Engineer: The target is TusD, a sulfurtransferase complex subunit from unclassified Gammaproteobacteria: MKISVVVQGSPYSQCCASALAYTEAALESGHEISRVFFHQDGVLVANHFSSPPQDEPDIGKMWSELAEKHELELVVCITSASRRGILDEAESNRNDSKSYNLAANFIVGGLGLLMDAVLESDRAITFGG

The starting binder is this nanobody: QVQLVESGGGLVQAGGSLRLSCAASGRLDDDDLQGWFRQAPGKEREFVAVVEDSDDFTDYAHSVKGRFTISRDNAKNTVYLQMNSLKPEDTAVYYCAVALIEGGIDLIAYWGQGTQVTVSS

Computed backbone of the complex, before any changes:
Amino acid sequence: MKISVVVQGSPYSQCCASALAYTEAALESGHEISRVFFHQDGVLVANHFSSPPQDEPDIGKMWSELAEKHELELVVCITSASRRGILDEAESNRNDSKSYNLAANFIVGGLGLLMDAVLESDRAITFGG
Amino acid sequence: QVQLVESGGGLVQAGGSLRLSCAASGRLDDDDLQGWFRQAPGKEREFVAVVEDSDDFTDYAHSVKGRFTISRDNAKNTVYLQMNSLKPEDTAVYYCAVALIEGGIDLIAYWGQGTQVTVSS
């Protein structure tokens, strides 16, 4: 089964962690993940400067590691990201910023990538909303 | 359920303009995506443009950037595609589509019937 995952809830909510658990279980069951798309507050997971409390898991790092292990495409919505201060190097340059904070194994993309994924997948599932 | 009705297609000379309309029946929520796709004869369907209700953000295929503009009229529950500087390679059936959340979790796509756009050289 080919599955797209949309994450709208922040890394401070259960829905981001639930999406991570779902994605890992789907991959272990032999399903294909088309892409994971982070939208609205979900983009905050890709802030490389985030420093969670010692008693909380680092959800962003867990997503990055899962993506590296399975070669997942982790897409951060360009508009949601820009509004929340999440920039890759290209967006940093366009905004005259001297630094960028997109975490490893995430890419910035437009809503066209989400729409394509929904149309190409057998199922598209949203966490948070 | 959502029904989509496209209009505004037709025959136009290269360099001309057309405006496509997509009227939606039913309620669309903040996170819904509304967009346009096209399919030329013998080719796969391809993405053209999308708009998001919650952020009012747009995205375009590279081949149409700067020539096409997607917009929305919430009072009429209608999405428009303004197509300028049309080229023969824009000839296709244009489909309106929405992706909306059903049951609070699943994203489900609905499609219109399509409207023909033909650009003559």

Where do they meet?

Analyst: With each chain numbered sequentially, without an antibody scheme, the binder covers the target helix from Leu111 to Leu119 using Leu33 in CDR1, Val50 in CDR2, Ala99 in CDR3 and several framework aromatics. CDR2 also reaches the target's His39 and Arg83, while CDR3 lies along the target strand from Arg123 to Thr126. Every structure and binding outcome here is computed rather than measured.

Engineer: With that design as the template, what does L33S/D55A do to binding?

Analyst: Predicted binding becomes weaker. The binder's Leu33 rests against the target's Leu111, Leu114 and Met115, whereas serine only grazes Met115. In CDR2, Ala55 gives up the salt bridge and backbone hydrogen bond to the target's Arg83. A small polar residue probably suits that oily helix poorly, but either mutation could contribute.

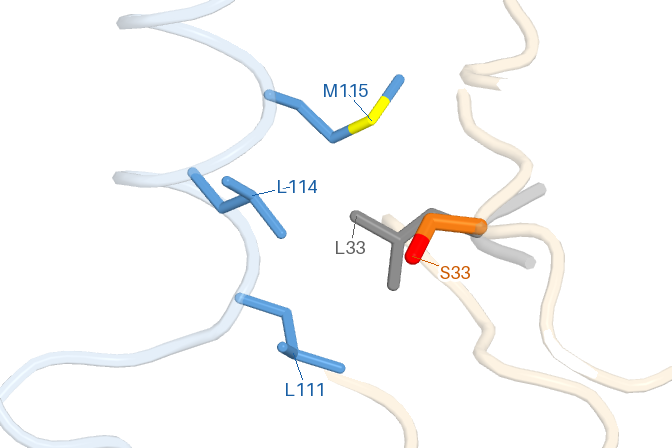
L33S beside the target's Leu111, Leu114 and Met115, with the old side chain gray, the new one orange and target residues blue. Each close-up shows one of several predicted models, with close polar atoms joined by dashes; the discussion ignores those that don't recur across predictions.

Engineer: Would the L33V/D55H mutant outcompete the template for the target?

Analyst: No, it is predicted to lose by a wide margin. No reliable pose emerges, so there are no new contacts to read. Valine may be too short to replace leucine against the helix, and histidine lacks the negative charge that pairs with the target's Arg83.

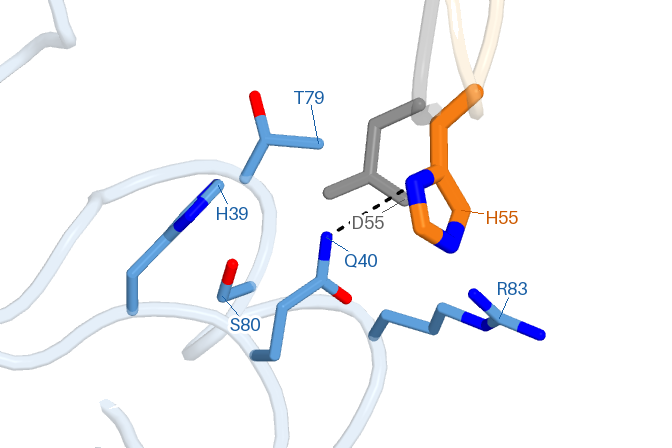
D55H with the target's His39, Gln40, Thr79 and Arg83.

Engineer: Tell me whether D55H/D59L affects binding.

Analyst: It seems to: predicted binding weakens sharply, and the binder's placement becomes uncertain. In the template, CDR2's Asp59 hydrogen-bonds to the backbone of the target's Leu111 and Gly112, at the start of the helix. Aspartate suits the exposed amides at such a spot, and leucine's side chain cannot bond to them, which may explain part of the loss.

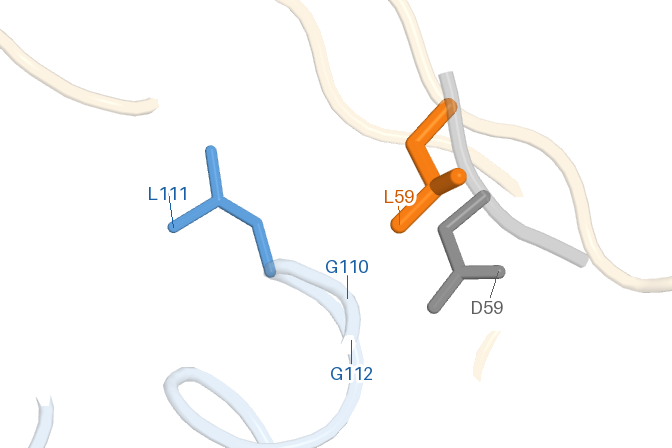
D59L with the target's Gly110, Leu111 and Gly112.

Engineer: Would one expect L33I/L107Q to bind less well than the template?

Analyst: Yes, weaker binding is predicted. The binder's Ile33 keeps the target's Leu114 and Met115 but loses Leu111. In CDR3, Gln107 still meets the target's Val118 and Ala124, but lacks leucine's contact with Val6 and its backbone bond to Ala124. A polar amide is plausibly a poor match for these nonpolar neighbors.

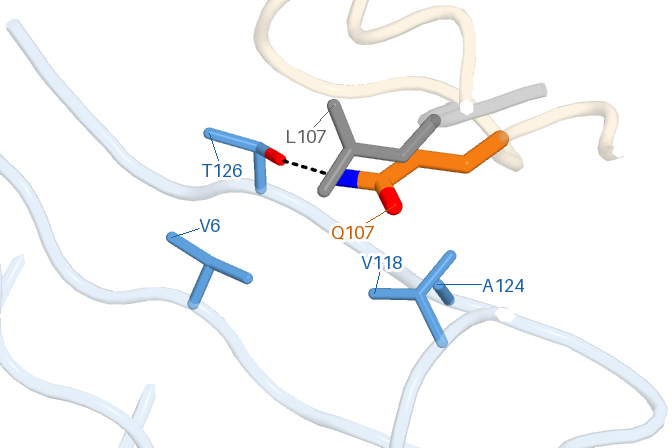
L107Q among the target's Val6, Val118, Ala124 and Thr126.

Engineer: Could E52S/D59T give the binder a tighter hold?

Analyst: No, a looser hold is predicted, with no dependable pose. Two CDR2 carboxylates disappear together: Glu52, which hydrogen-bonds to the target's His39, and Asp59 at the start of the helix. The shorter, neutral replacements may be unable to maintain those bonds.

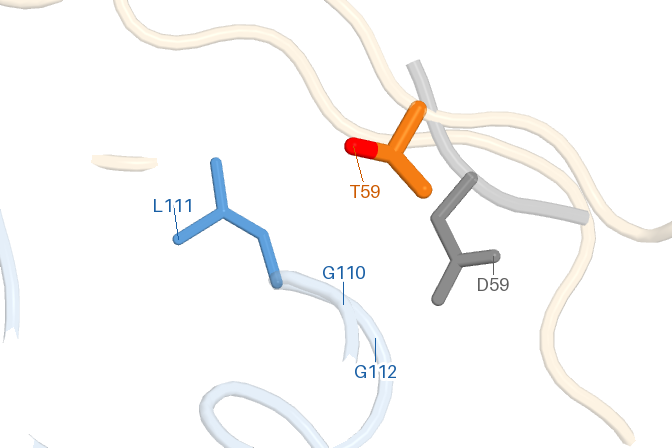
D59T with the target's Gly110, Leu111 and Gly112.

Engineer: What consequence does Q34I/D55R have?

Analyst: Predicted binding becomes stronger, and this mutant becomes the template. The contacts don't explain why. Position 34 in CDR1 has no stable contact with the target before or after, and Arg55 abandons aspartate's interactions with the target's Arg83 without finding a lasting partner. That salt bridge therefore appears dispensable.

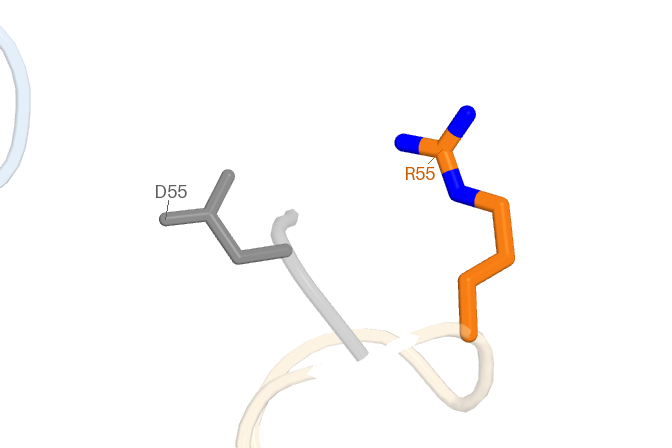
D55R, with the old binder laid onto the new pose and no target residue near enough to draw.

Engineer: Would L33N/D106N outcompete this new template?

Analyst: No, it is expected to lose heavily, and it cannot be placed with confidence. Asparagine at binder position 33 brings a polar group to where leucine covers the hydrophobic helix. In CDR3, Asn106 lacks the charge for aspartate's salt bridge with the target's Arg123. This pair alone cannot tell us which matters more.

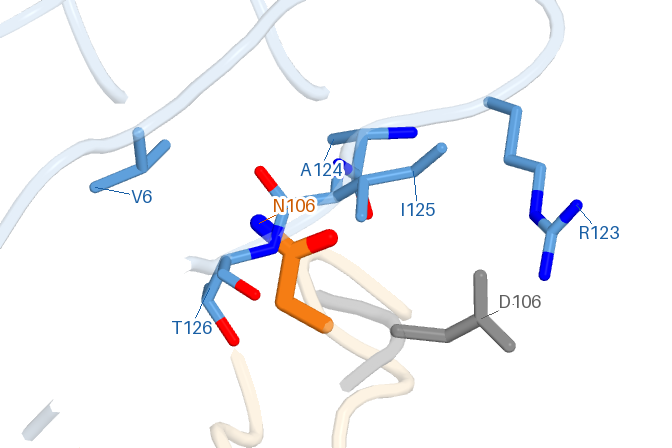
D106N laid onto the earlier pose, with the target's Val6 and Arg123 through Thr126.

Engineer: Does I105G/L107I affect how the binder binds?

Analyst: It seems to: predicted binding improves, and both mutations join the template. In CDR3, Gly105 loses isoleucine's contact with the target's Ile125 and one hydrogen bond to Thr126, but keeps the backbone-to-backbone bond there. The binder's Ile107 retains the target's Val118 and Ala124 and reaches Val6, which leucine misses in the outgoing template. Isoleucine's branched shape favors extended backbones and may fit this strand better, though the credit cannot be divided.

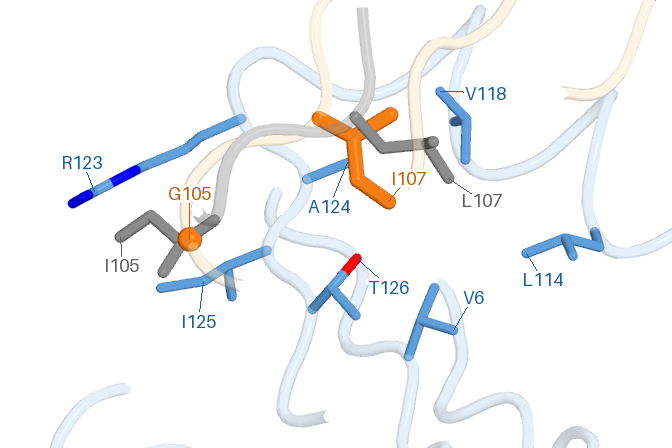
L107I and I105G with the target's Val6, Val118, Ala124, Ile125 and Thr126.

Engineer: Should we expect I34W/D59N to bind less well than the template?

Analyst: Yes, weaker binding is expected. The binder's Trp34, like isoleucine, finds no steady partner on the target. Asn59 keeps the hydrogen bond to the target's Gly112 but drops the one to Leu111, suggesting that a neutral amide caps the helix less well. New contacts from the binder's Phe57 to the target's His39, and from its Ile101 to the target's Thr126, apparently don't compensate.

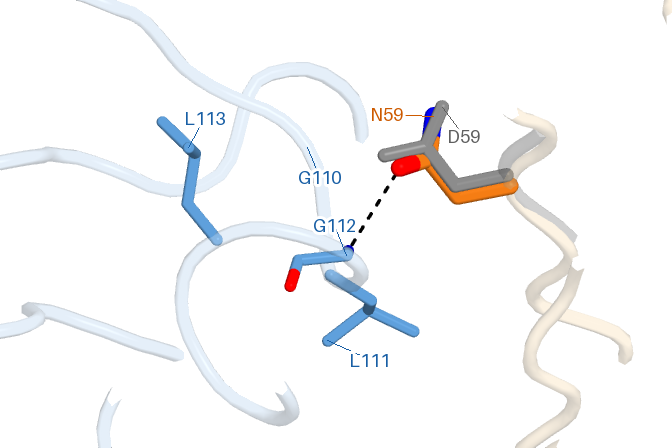
D59N with the target's Gly110 through Leu113.

Engineer: Could D59N/I107V tighten the hold on the target?

Analyst: No, the modelled hold is looser. The binder's Asn59 again misses the backbone of the target's Leu111. Its Val107, one carbon smaller than isoleucine, preserves the backbone pairing with the target's Ala124 but no longer reaches Val6. Both substitutions are conservative, yet each removes a specific contact.

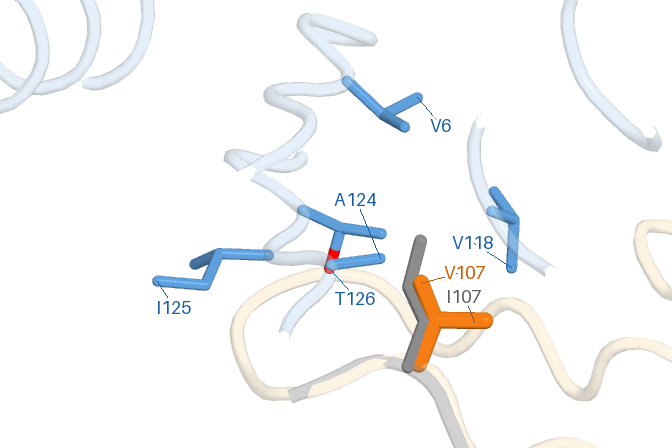
I107V with the target's Val6, Val118 and Ala124.

Engineer: What happens to binding with L33A/G105D?

Analyst: It is predicted to become much weaker, and the binder sits differently. Of leucine's three partners on the target helix, Ala33 keeps only Leu111. The binder's Asp105 leaves the target's Thr126 for hydrogen bonds to His39 and Gln40 and salt bridges with Arg83 and Arg84. Those new polar contacts seem a poor exchange for helix coverage and strand pairing.

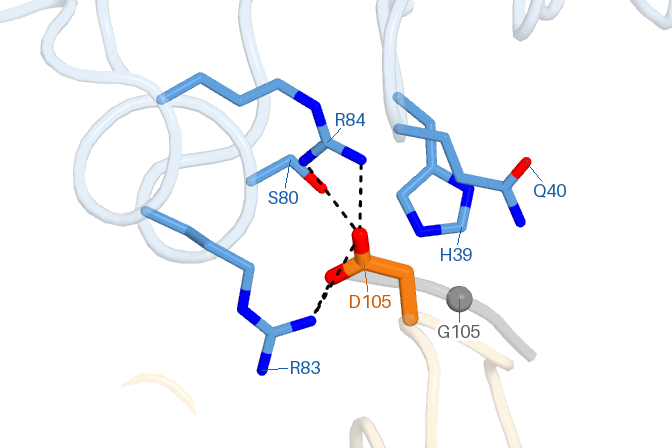
G105D with the target's His39, Gln40, Arg83 and Arg84, the old binder laid onto the new pose.

Engineer: Would D59Y/D106V beat the template in competition for the target?

Analyst: No, the prediction puts it far behind, without a trustworthy pose. The binder loses both the carboxylate that caps the helix and the one that pairs with the target's Arg123. Tyrosine may also be too bulky for a position so close to the target's backbone.

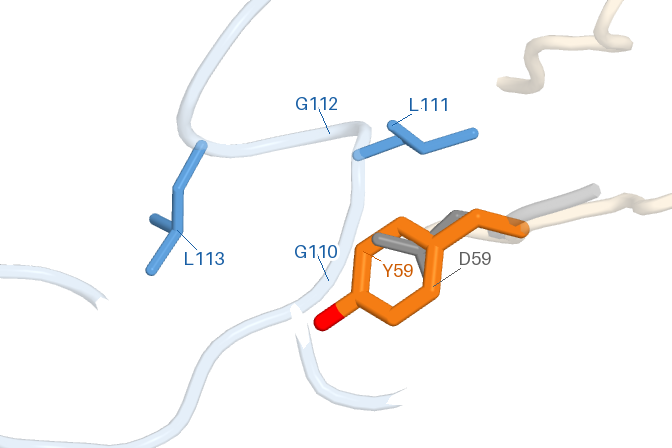
D59Y laid onto the earlier pose, with the target's Gly110 through Leu113.

Engineer: Tell me whether D59N/D106M makes a difference.

Analyst: It seems to: computed binding weakens greatly, and again no pose is convincing. The same two binder charges are gone, although asparagine is close to aspartate in size. The drop exceeds those of the earlier Asn59 mutants, so methionine at 106 may add a cost, but the accompanying mutations differ.

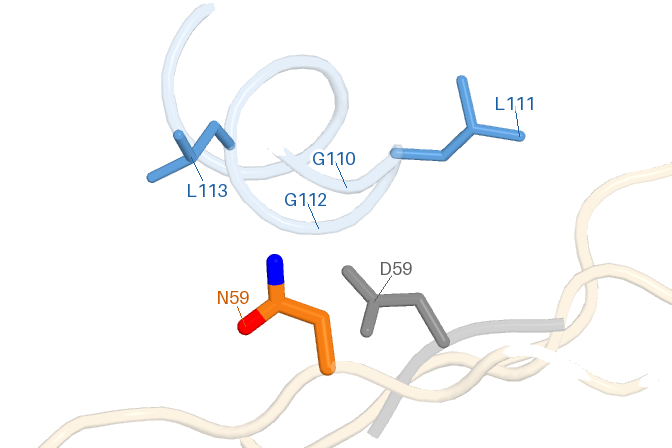
D59N beside the target's Gly110, Leu111, Gly112 and Leu113.

Engineer: Is I101F/A109G expected to bind less well than the template?

Analyst: No, better binding is predicted, and this becomes the template. In CDR3, Ile101 only brushes the target's Gln8, Leu114 and Thr126, whereas phenylalanine settles against Thr126. The binder's Gly109, like alanine, just skims the helix. Its Ala99 also gains contact with the target's Val118, and its Ile107 with the target's Thr126. Together, the larger ring and more flexible backbone may let the loop seat more closely.

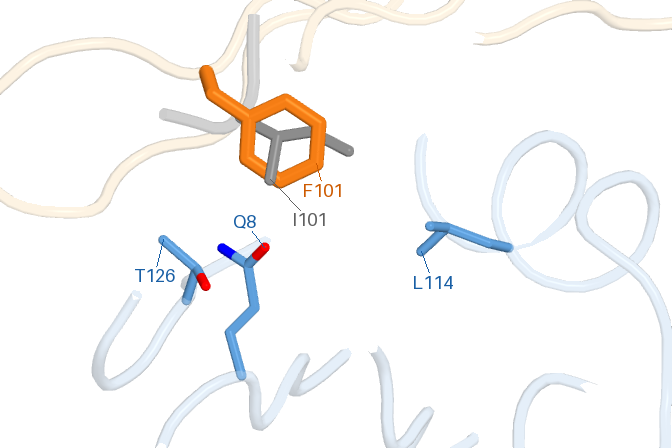
I101F with the target's Gln8, Leu114 and Thr126.

Engineer: Could F57G/D106N give a tighter hold?

Analyst: No, the predicted hold stays similar, and the template is kept. In CDR2, glycine removes the ring that lies against the target's Thr79 and Arg83, leaving a faint contact with Leu111. The binder's Asn106 loses the salt bridge to the target's Arg123 and merely grazes Ala124. Neither interaction looks essential here, which points toward L33N as the main problem in L33N/D106N.

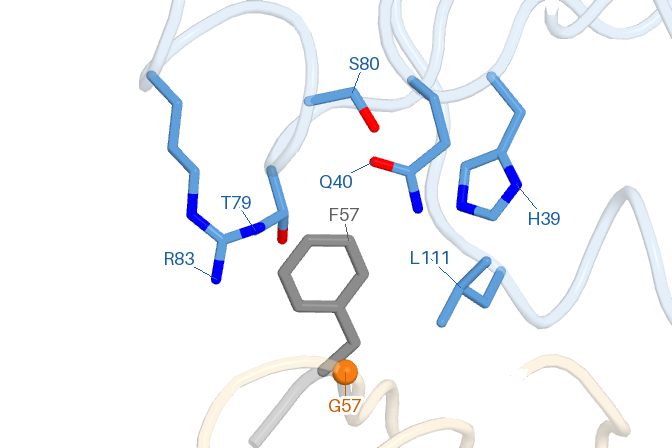
F57G with the target's His39, Thr79, Arg83 and Leu111.

Engineer: What consequence does V98H/A99D have for binding?

Analyst: Predicted binding becomes far weaker. At the base of CDR3, Val98 lightly touches the target's Met115 and Leu119, and Ala99 sits against Val118; neither replacement keeps a stable contact. The binder also loses Leu33's contact with the target's Leu114, Ala97's with Leu119 and Gly105's bond to Thr126. Polar or charged groups beside this hydrophobic surface may unsettle the wider interface.

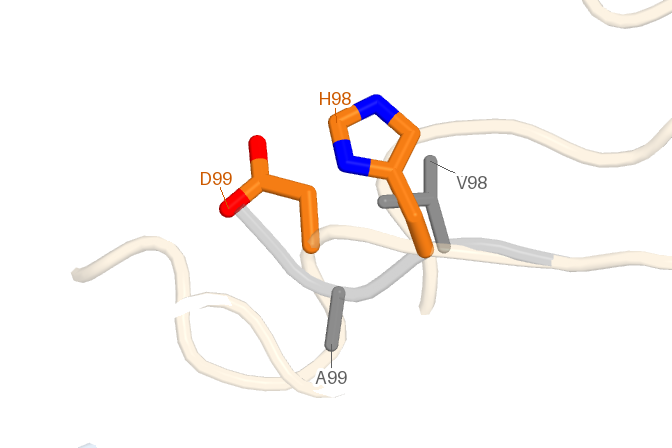
A99D and V98H, with the old binder laid onto the new pose and no target residue near enough to draw.

Engineer: Would G105Y/Y110A outcompete the template?

Analyst: No, it is predicted to lose. The binder's Tyr105 lies against the target's Arg123 and Ile125 but forfeits the backbone bond to Thr126. At the end of CDR3, Ala110 loses tyrosine's slight touch on the target's Leu119. Some contacts appear elsewhere, but the binder's Leu33 and Ala97 both lose contacts with the helix. A large ring at 105 may pull the loop out of alignment.

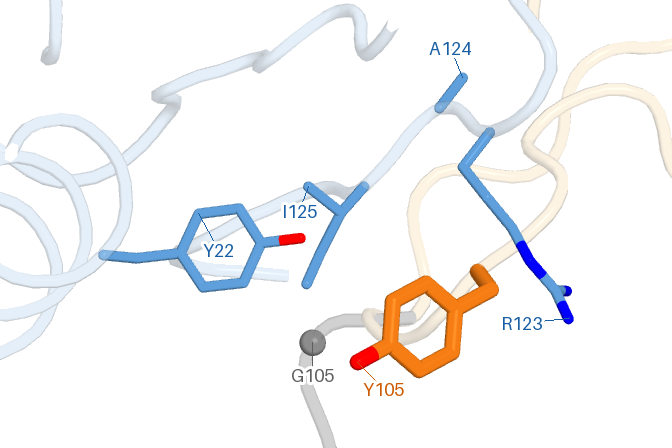
G105Y with the target's Tyr22, Arg123, Ala124 and Ile125, the old binder laid onto the new pose.

Engineer: Does F57G/D106Y affect binding?

Analyst: It seems to: modelled binding weakens. The binder's Gly57 again loses the ring's contacts, while Tyr106 trades the salt bridge for contact with the target's Leu114 and Val118 and a backbone hydrogen bond to Thr126. The binder's Phe101 and Gly105 lose the target's Thr126, and its Glu52 loses His39, although its Arg55 gains a backbone bond to Arg83. Since F57G/D106N is about neutral, tyrosine is the likely cause, perhaps by rearranging CDR3.

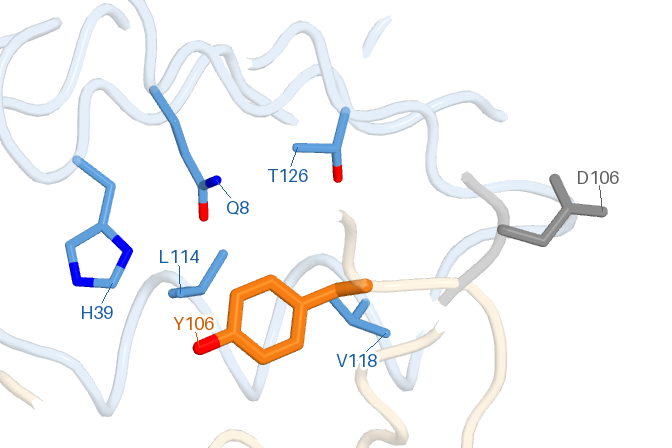
D106Y with the target's His39, Leu114, Val118 and Thr126, the old binder laid onto the new pose.

Engineer: Which design comes out best overall?

Analyst: The one carrying Q34I/D55R/I101F/I105G/L107I/A109G. It is predicted to bind far better than the starting design, with moderate confidence in its interface. Its sequence is: QVQLVESGGGLVQAGGSLRLSCAASGRLDDDDLIGWFRQAPGKEREFVAVVEDSRDFTDYAHSVKGRFTISRDNAKNTVYLQMNSLKPEDTAVYYCAVALFEGGGDIIGYWGQGTQVTVSS

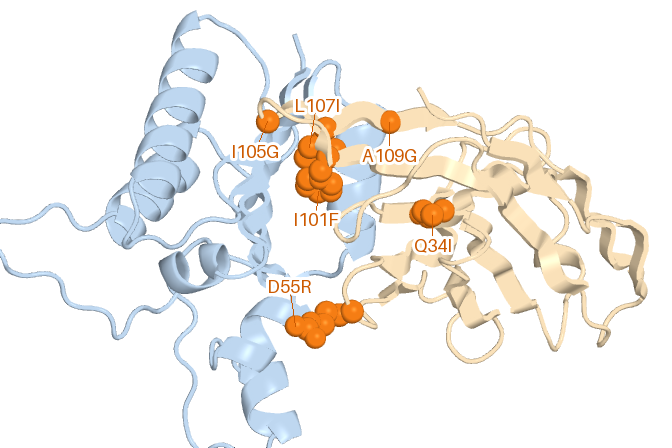
The final complex, with the target pale blue, the binder pale orange and side chains that differ from the start as orange spheres.

Engineer: What does this target want from a binder?

Analyst: The predictions favor hydrophobic cover for the target helix and backbone pairing with the nearby strand, though paired mutations make each position's role an inference. On the helix, that means leucine at binder position 33, small nonpolar Ala99, and the framework's Phe37, Phe47 and Trp111. Aspartate is favored at 59, bonding to the backbone of the target's Leu111 and Gly112; every mutant that replaces Leu33 or Asp59 fares worse.

Along the strand, they favor the binder's Phe101 and Gly105 against the target's Thr126, and its Ile107 among the target's Val6, Val118 and Ala124. The binder's Ile34, Arg55 and Gly109 accompany gains without a clear contact to explain them, while Phe57 and the charge at 106 appear replaceable. The predictions argue against shrinking 33 or 107, putting polar groups at 33, 98, 99 or 107, and placing tyrosine at 105 or 106, where new contacts come at the expense of backbone pairing.